Side-chain requirements for a nanobody against a nucleotidyltransferase domain-containing protein

A surface that mixes acidic and basic side chains with a few nonpolar ones asks two things of a binder: it must cover the hydrocarbon, and it must compensate any charge it takes out of water. The site considered here is such a surface, formed by helices and adjoining loops of a nucleotidyltransferase domain-containing protein from the Terrabacteria group. Nothing has been tested at the bench; all structures and effects on binding are model predictions.

Target sequence: MAVEQLPHEVWDIIDRIRVGYDPQRIIVFGSYARGTERSGSDLDLLVVKDTTARWADRVREVSRLVTPRRLPMDIIVKTPDEIEEALRERELFVRQIIEEGIVAYEREPASA

Starting nanobody (VHH) sequence: EVQLVESGGGLVQAGGSLRLSCVASGIPFSERLLAWYRQPPGNERDWVATINDDKTAYADSVKGRFTVSRDNAKNTLYLQMNSLEPEDTATYYCWDIRGYIWGQGTLVTVSS

Co-folded model of the target and the binder:
Amino acid sequence: MAVEQLPHEVWDIIDRIRVGYDPQRIIVFGSYARGTERSGSDLDLLVVKDTTARWADRVREVSRLVTPRRLPMDIIVKTPDEIEEALRERELFVRQIIEEGIVAYEREPASA
Amino acid sequence: EVQLVESGGGLVQAGGSLRLSCVASGIPFSERLLAWYRQPPGNERDWVATINDDKTAYADSVKGRFTVSRDNAKNTLYLQMNSLEPEDTATYYCWDIRGYIWGQGTLVTVSS
């Protein structure tokens, strides 16, 4: 697991989303997850949040939490059900994120 | 309509402490997503801390030294700053993330 390899500014971004949006999971993918990022590379984030909000409203809410942006980023917000459906339908994009990505945050499940 | 007014800044010796206040008017403070930012002289604004209900997140540079809190009855956000260092010198801003509303700022100068 390459979690320790992420820059401090990425961890600050992750913490801001964790507190402000309260998601189920935050996954870093793309070049930052592979350790191949270059100057100007986007930070690619998949935020998993159980919500009924429209897609555009989800992205807007997360984007506010990381303002001003110190690095370019691409933010995708999906629900757990949307992730499961994408995997069931064998969508390559979501599968690659799950296989390649670094789970930077995962909410602890409620204990019985 | 909604206004944020910071206070409590001043000149302090390194190692000292200050408590900043941000008073909100126009809208109830409870459940608002609030943050502290700072702008060092000649630099861009940096994130300091976020508070959402009982959850907090801090920039790595201030963890363990700064504490964000709020008093909803007084519509006031606080930043307790301990073990101040010269690099903490900045104008500190309170920000309502959802509303994109900034305060006017309060200057903190830490002398060595």
């Amino acid at each position: 697991m390459a979690v320790e390899q992420l820059p401090h500014e990425v961890w600050d971004i992750i913490d801001r989303i964790r507190v402000g949006y309260d998601p189920q999971r935050i996954i870093v993918f793309g070049s930052y997850a592979r350790g191949t990022e270059r100057s100007g590379s986007d930070l690619d984030l998949l935020v998993v949040k159980d919500t009924t909000a429209r897609w555009a409203d989800r992205v807007r809410e997360v984007s506010r939490l990381v303002t001003p942006r110190r690095l370019p980023m691409d933010i995708i917000v999906k629900t757990p059900d949307e992730i499961e459906e994408a995997l069931r339908e064998r969508e390559l994009f979501v599968r690659q994120i799950i296989e390649e990505g670094i789970v930077a945050y995962e909410r602890e499940p409620a204990s019985a | 309509e909604v206004q944020l007014v910071e206070s409590g800044g001043g000149l302090v010796q390194a190692g000292g402490s200050l408590r900043l206040s941000c008073v909100a008017s126009g809208i109830p403070f409870s459940e608002r997503l609030l943050a502290w930012y700072r702008q060092p002289p000649g630099n861009e604004r940096d994130w300091v801390a976020t508070i959402n209900d009982d959850k907090t997140a801090y920039a790595d540079s201030v963890k363990g030294r700064f504490t964000v809190s709020r008093d909803n009855a007084k519509n006031t956000l606080y930043l307790q700053m301990n073990s101040l260092e010269p690099e903490d010198t900045a104008t500190y801003y309170c920000w309502d993330i959802r509303g994109y509303i900034w305060g006017q700022g309060t200057l903190v100068t830490v002398s060595s």

Numbering is sequential along each chain and follows no antibody scheme. In the starting complex, the binder's CDR1 and CDR2 lie by target D15, V19, G20 and D22, and its CDR3 meets target R64, L65 and T67. The framework reaches, among others, target R16, P68 and R70. Every mutation is made in the binder, on the best design so far, called the reference.

Round 1 tests A57I in CDR2, where the alanine rests against target D15 and V19. Carrying A57I, the binder is predicted to interact with the target far more weakly than the starting design does. No reliable complex emerges, so there are no contacts to explain the loss. The branched side chain may be hard to accommodate among its present neighbors.

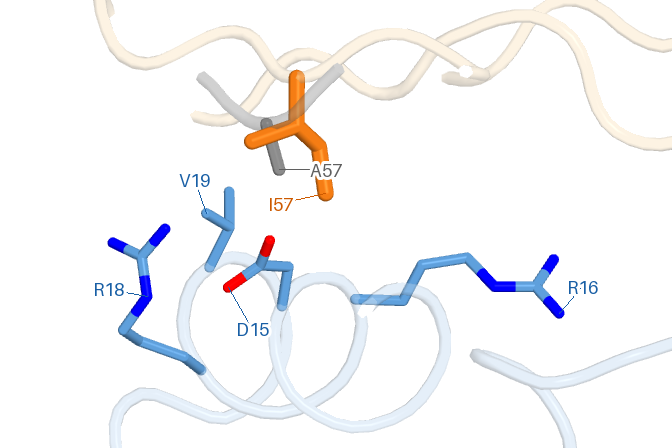
A57I beside target D15, R16, R18 and V19, with the old side chain in gray, the new one in orange and target residues in blue. Throughout, dashed lines are the polar contacts of just the one model drawn; only those that persist from model to model count as bonds in the text.

Round 2 tests T50I, at a CDR2 threonine that only grazes target V19. Predicted binding is improved, and the variant becomes the reference. I50 now leans on V19, and exchanging a hydroxyl for hydrocarbon plausibly gives that valine a better partner. The framework contacts also shift: binder D46 takes over target P68 from Y37, and hydrogen bonds from binder Y37 to target R16 and from binder R45 to target R70 disappear.

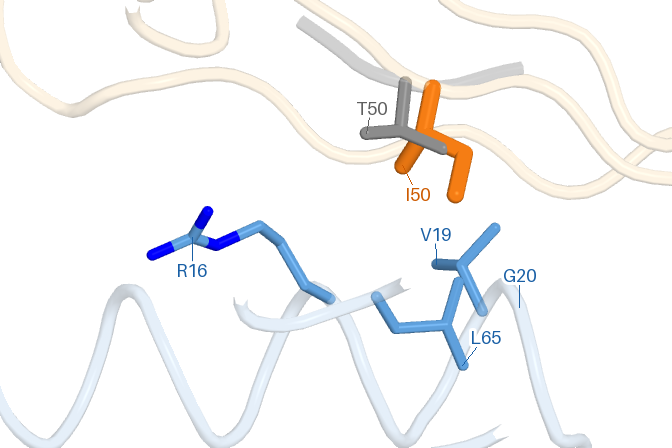
T50I with target R16, V19, G20 and L65.

Round 3 returns to A57I, now alongside I50, with the alanine still against target D15 and V19. In this variant, modelled recognition of the target is poorer than in the reference. I57 touches target D15, R16 and V19, but binder I50 moves from V19 to R16 and binder K55 loses its salt bridge to target D22. The added bulk seems to unsettle nearby contacts in this setting.

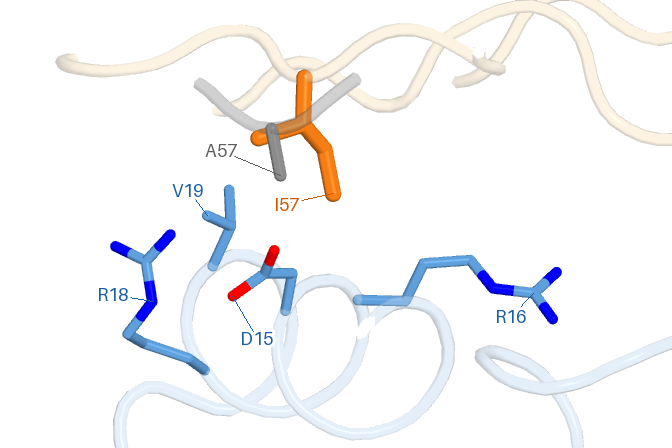
A57I among target D15, R16, R18 and V19.

Round 4 combines P28L and K55E. The CDR1 proline has no lasting target contact, while the CDR2 lysine lies over target V19 and pairs with target D22. Against the reference, P28L/K55E is predicted to lose heavily on binding. The model finds no convincing pose. A glutamate facing D22 would turn attraction into repulsion, although losing the proline could also loosen CDR1.

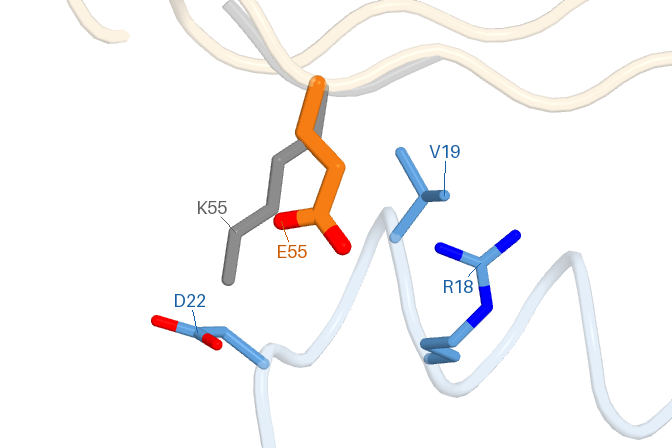
K55E near target R18, V19 and D22, with the variant overlaid on the earlier design's pose.

Round 5 tests A57P, again replacing the alanine that meets target D15 and V19. Taken on its own, A57P appears to disfavor predicted binding strongly. The binder cannot be placed with confidence. Proline lacks an amide hydrogen and restricts the backbone, so it may distort this stretch of CDR2.

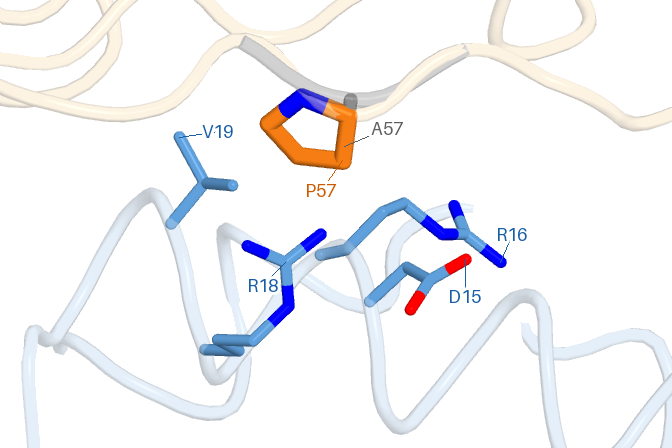
A57P near target D15, R16, R18 and V19, superimposed on the earlier design's pose.

Round 6 pairs N52S with Y100L. The CDR2 asparagine touches target V19 and hydrogen-bonds to its backbone, and the CDR3 tyrosine lies against target R64. The variant is expected to be a much poorer binder than the reference. S52 hardly reaches V19, and although L100 stays on R64, binder W95 loses contact with that arginine and binder I97 loses its backbone hydrogen bond to it. Serine is probably too short to stand in for asparagine, but either mutation could be responsible.

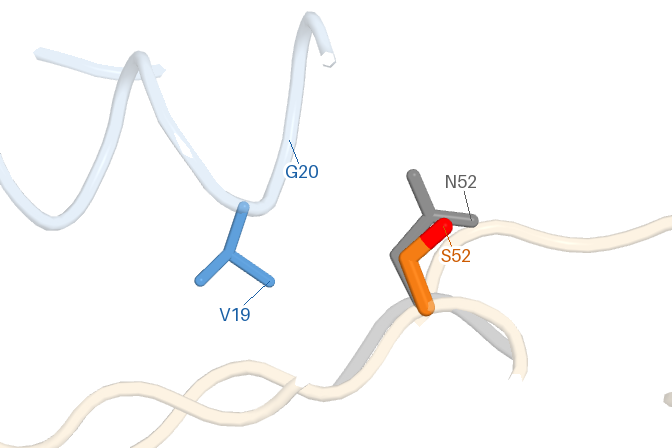
N52S with target V19 and G20.

Round 7 tests R98E in CDR3. In the reference, this arginine forms a salt bridge with target E61, and its backbone hydrogen-bonds to target R64. With R98E, the computed interaction is weaker than that of the reference. The backbone bond survives but the salt bridge does not, and binder W95 slips from target R64 to T67 while binder I97 loses its hydrogen bond to R64. An acid is presumably a poor neighbor for E61.

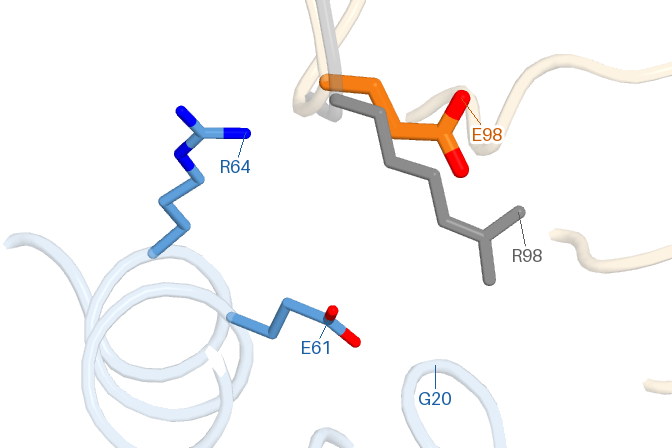
R98E with target G20, E61 and R64.

Round 8 replaces the same arginine, the partner of target E61, through R98S. Predicted binding is impaired. Serine keeps the backbone bond to target R64, and the salt bridge is the only contact lost. Since a neutral residue also falls short, the ion pair itself probably contributes, beyond any repulsion from glutamate.

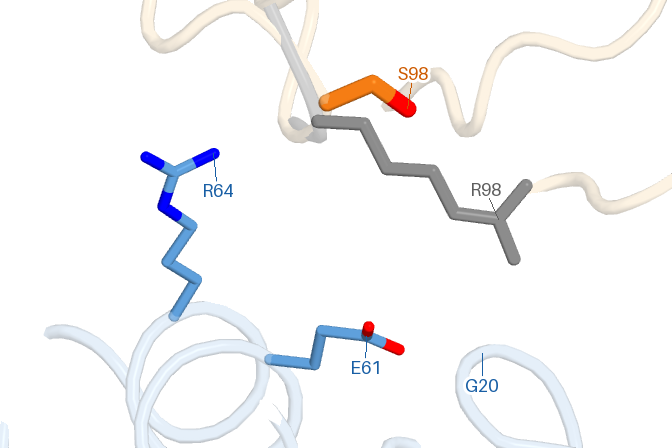
R98S with target G20, E61 and R64.

Round 9 makes the adjacent CDR2 mutations I50Q/I51M. Binder I50 rests on target V19, which I51 merely brushes. Modelled recognition of the target is far poorer than in the reference, and no dependable pose is obtained. A polar amide at position 50 would undo the nonpolar contact gained in round 2, though the methionine may add its own disturbance.

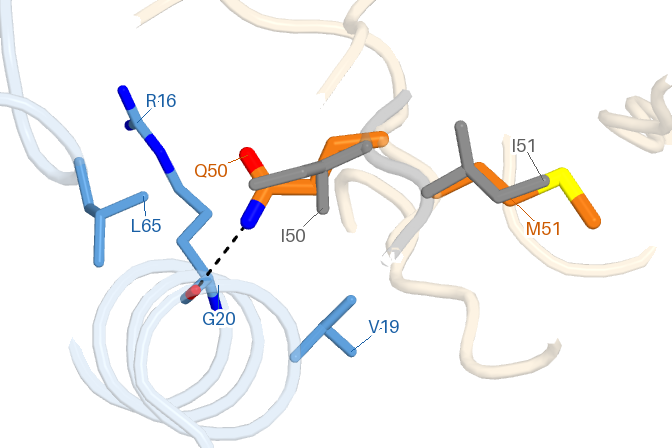
I50Q/I51M with target R16, V19, G20 and L65.

Round 10 tests L33K, at the CDR1 leucine that covers target G20. Against the reference, L33K is predicted to lose on binding by a wide margin. Yet K33 stays on G20, hydrogen-bonds to its backbone and forms a salt bridge with target E61, while binder D60 engages target H8. These gains do not explain the result. One possibility is that removing water from the lysine's charge costs more than the new bonds repay.

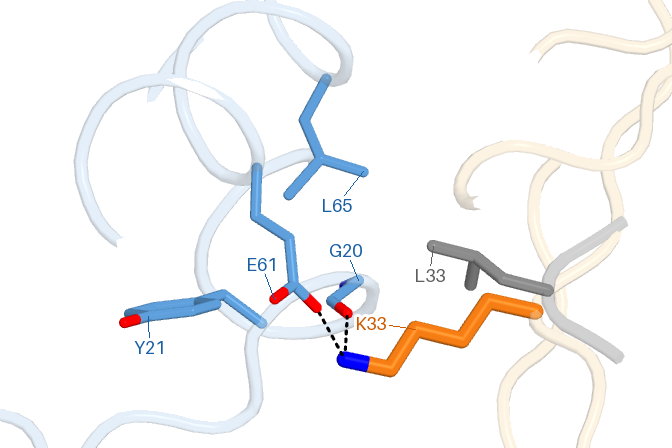
L33K with target G20, Y21, E61 and L65.

Round 11 tests W95I, where the CDR3 tryptophan lies against target R64. By itself, W95I appears to disfavor binding in the model. I95 keeps no persistent target contact, binder I97 loses its backbone bond to R64, and binder D46 leaves target P68. The broad indole probably both reaches the arginine and supports the neighboring loop in a way isoleucine cannot.

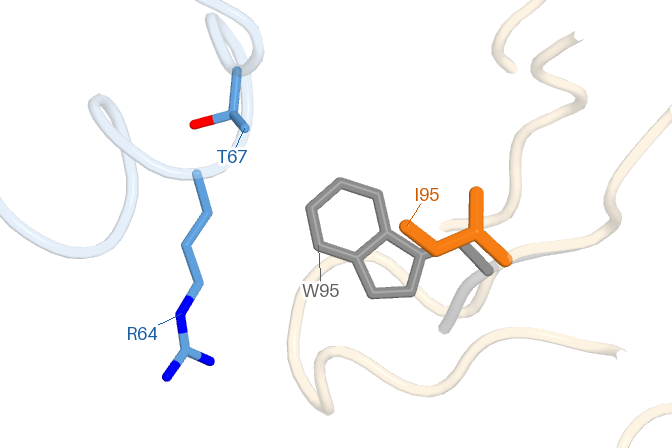
W95I with target R64 and T67.

Round 12 combines L33V and Y100D, replacing the leucine on target G20 and the tyrosine on target R64. The variant is likely a better binder by prediction, and it becomes the reference. V33 still covers G20, while D100 keeps the contact with R64 and adds a salt bridge. Binder I50 moves from target V19 to R16, binder D60 hydrogen-bonds to target H8, and binder R98 settles against target E61. The new ion pair is an attractive explanation, but its effect cannot be separated from that of the smaller valine.

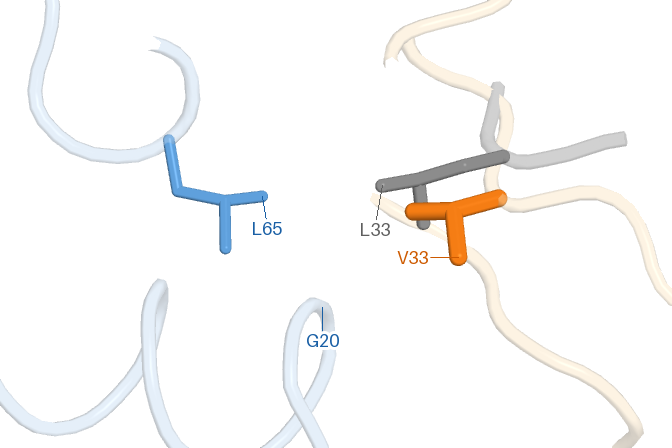
L33V with target G20 and L65.

Round 13 tests T56S/D100E. The CDR2 threonine only skims target R18 and V19, and the aspartate is paired with target R64. Carrying both mutations, the binder forms a weaker predicted interaction than the reference. Each new residue keeps the contacts of the old one. Elsewhere, binder E44 and D46 leave target P68, binder I50 returns from target R16 to V19, and binder K63 pairs with target D15. This suggests a small repositioning, attributable to neither mutation alone.

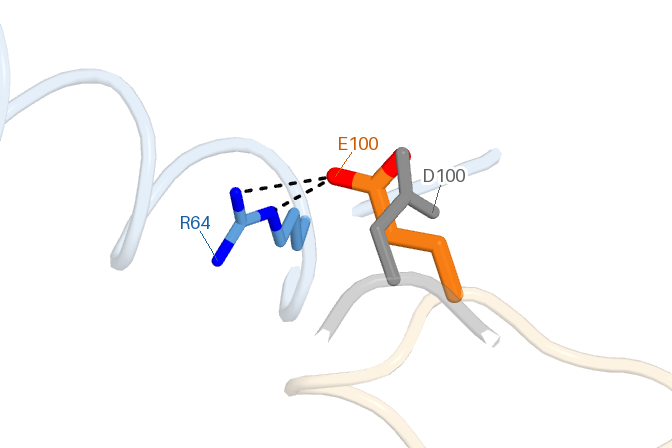
D100E with target R64.

Round 14 makes three mutations, K55R/A57I/Y58H, all in CDR2. The lysine touches target V19 and pairs with target D22, the alanine meets target D15 and V19, and the tyrosine has no regular target contact. Computed binding is improved, and all three are carried into the new reference. R55 lies against D22 and keeps the salt bridge, I57 covers D15 and V19, and H58 remains off the target. Binder I50 gains target L65, while binder N52 loses its packing against V19 and binder E44 its salt bridge to target R70. Because A57I alone was unfavorable in earlier backgrounds, its acceptance may depend on its two companions or on the round 12 mutations.

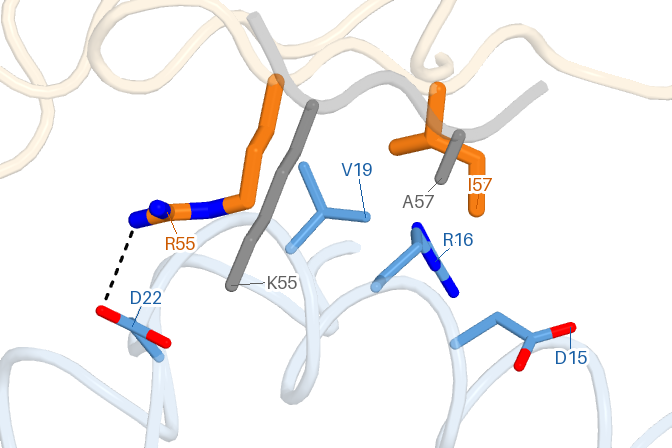
K55R and A57I with target D15, R16, V19 and D22.

Round 15 tests D100E alone, at the aspartate that touches and pairs with target R64. In this variant, predicted recognition is poorer than in the reference. E100 retains both interactions, so the contacts give no explanation. The extra methylene may make the ion pair more flexible or less well aligned, which would also fit round 13.

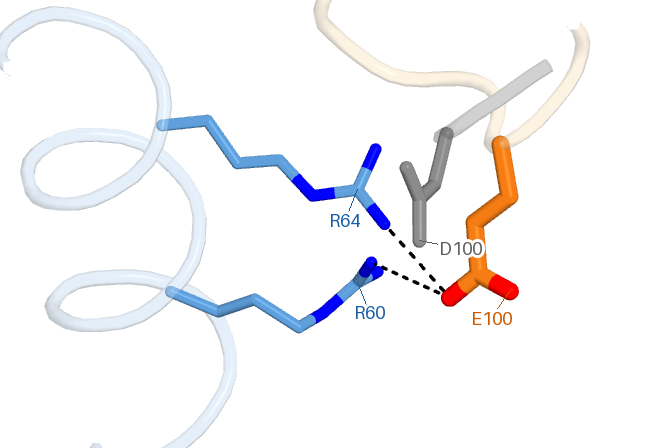
D100E with target R60 and R64.

Round 16 tests I97N in CDR3. The isoleucine nestles against target R64 and L65, with its backbone hydrogen-bonded to R64. Against the reference, I97N is expected to lose badly on binding. N97 keeps only the backbone bond. Binder W95 picks up L65, but binder I50 loses it, and binder N52 loses its bond to the target G20 backbone. An amide is probably a poor substitute for hydrocarbon beside the leucine and the aliphatic stem of the arginine.

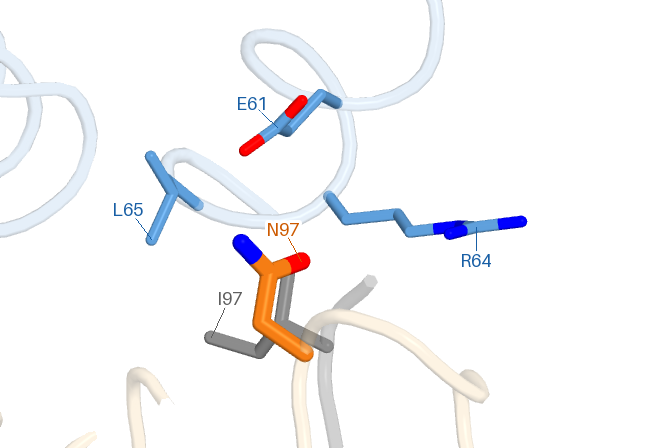
I97N with target E61, R64 and L65.

Round 17 combines V33I, I50S and I57Y. Binder V33 sits on target G20, I50 on target R16 and L65, and I57 on target D15 and V19. Taken together, the mutations appear to disfavor predicted binding strongly. No credible complex is found. Serine would remove nonpolar bulk at position 50, and the larger residues at 33 and 57 could crowd the target, but their shares are unknown.

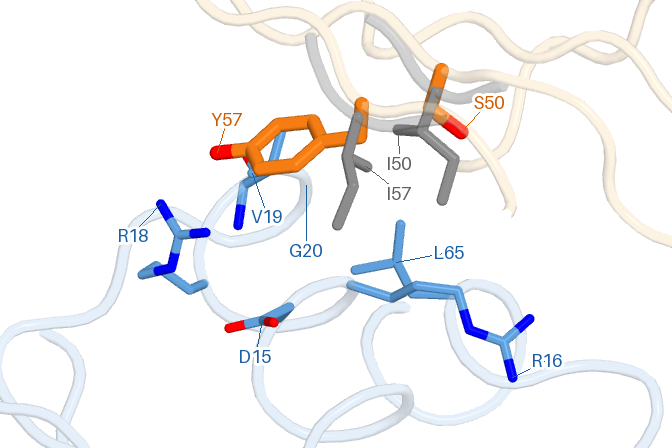
I57Y and I50S near target D15, R16, R18, V19, G20 and L65, with the variant laid over the earlier design's pose.

The best design overall is that of round 14, carrying L33V/T50I/K55R/A57I/Y58H/Y100D. Its interface is modelled with confidence, and it is predicted to bind far better than the starting design.

Final sequence: EVQLVESGGGLVQAGGSLRLSCVASGIPFSERVLAWYRQPPGNERDWVAIINDDRTIHADSVKGRFTVSRDNAKNTLYLQMNSLEPEDTATYYCWDIRGDIWGQGTLVTVSS

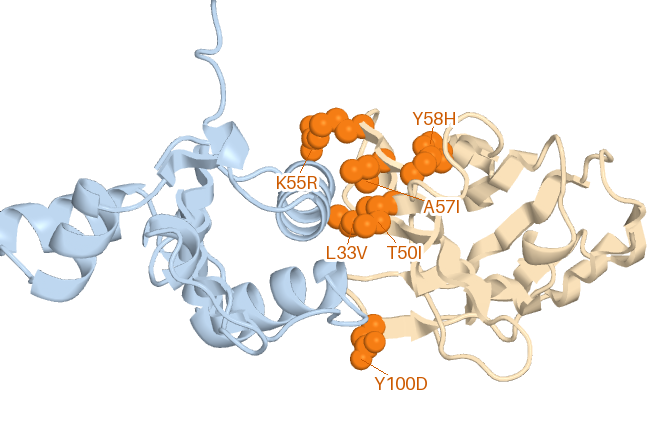
The whole final complex, with the target in pale blue, the binder in pale orange and side chains that differ from the start as orange spheres.

For this target, the predictions favor a nonpolar center flanked by matched charges. In the binder, the center comprises a compact aliphatic residue at 33 over target G20, isoleucines at 50 and 97 near target R16, R64 and L65, and tryptophan at 95 against target R64. The favored charges are a base at 55 for target D22, arginine at 98 for target E61, and aspartate in preference to glutamate at 100 for target R64. Binder N52 supplies hydrogen bonds to the backbone of target V19 and G20. Framework residues Y37, E44, D46, W47 and D60 complete the interface, although none was varied.

The predictions argue against lysine at binder position 33, proline at 57, a small aliphatic residue at 95, a polar one at 97 and removal of the positive charge at 98. Polar residues at 50, serine at 52 and an acid at 55 also look unfavorable, but were seen only in combinations. Isoleucine at 57 is supported only in the company it has in the final design, and extra contacts alone do not ensure better predicted binding.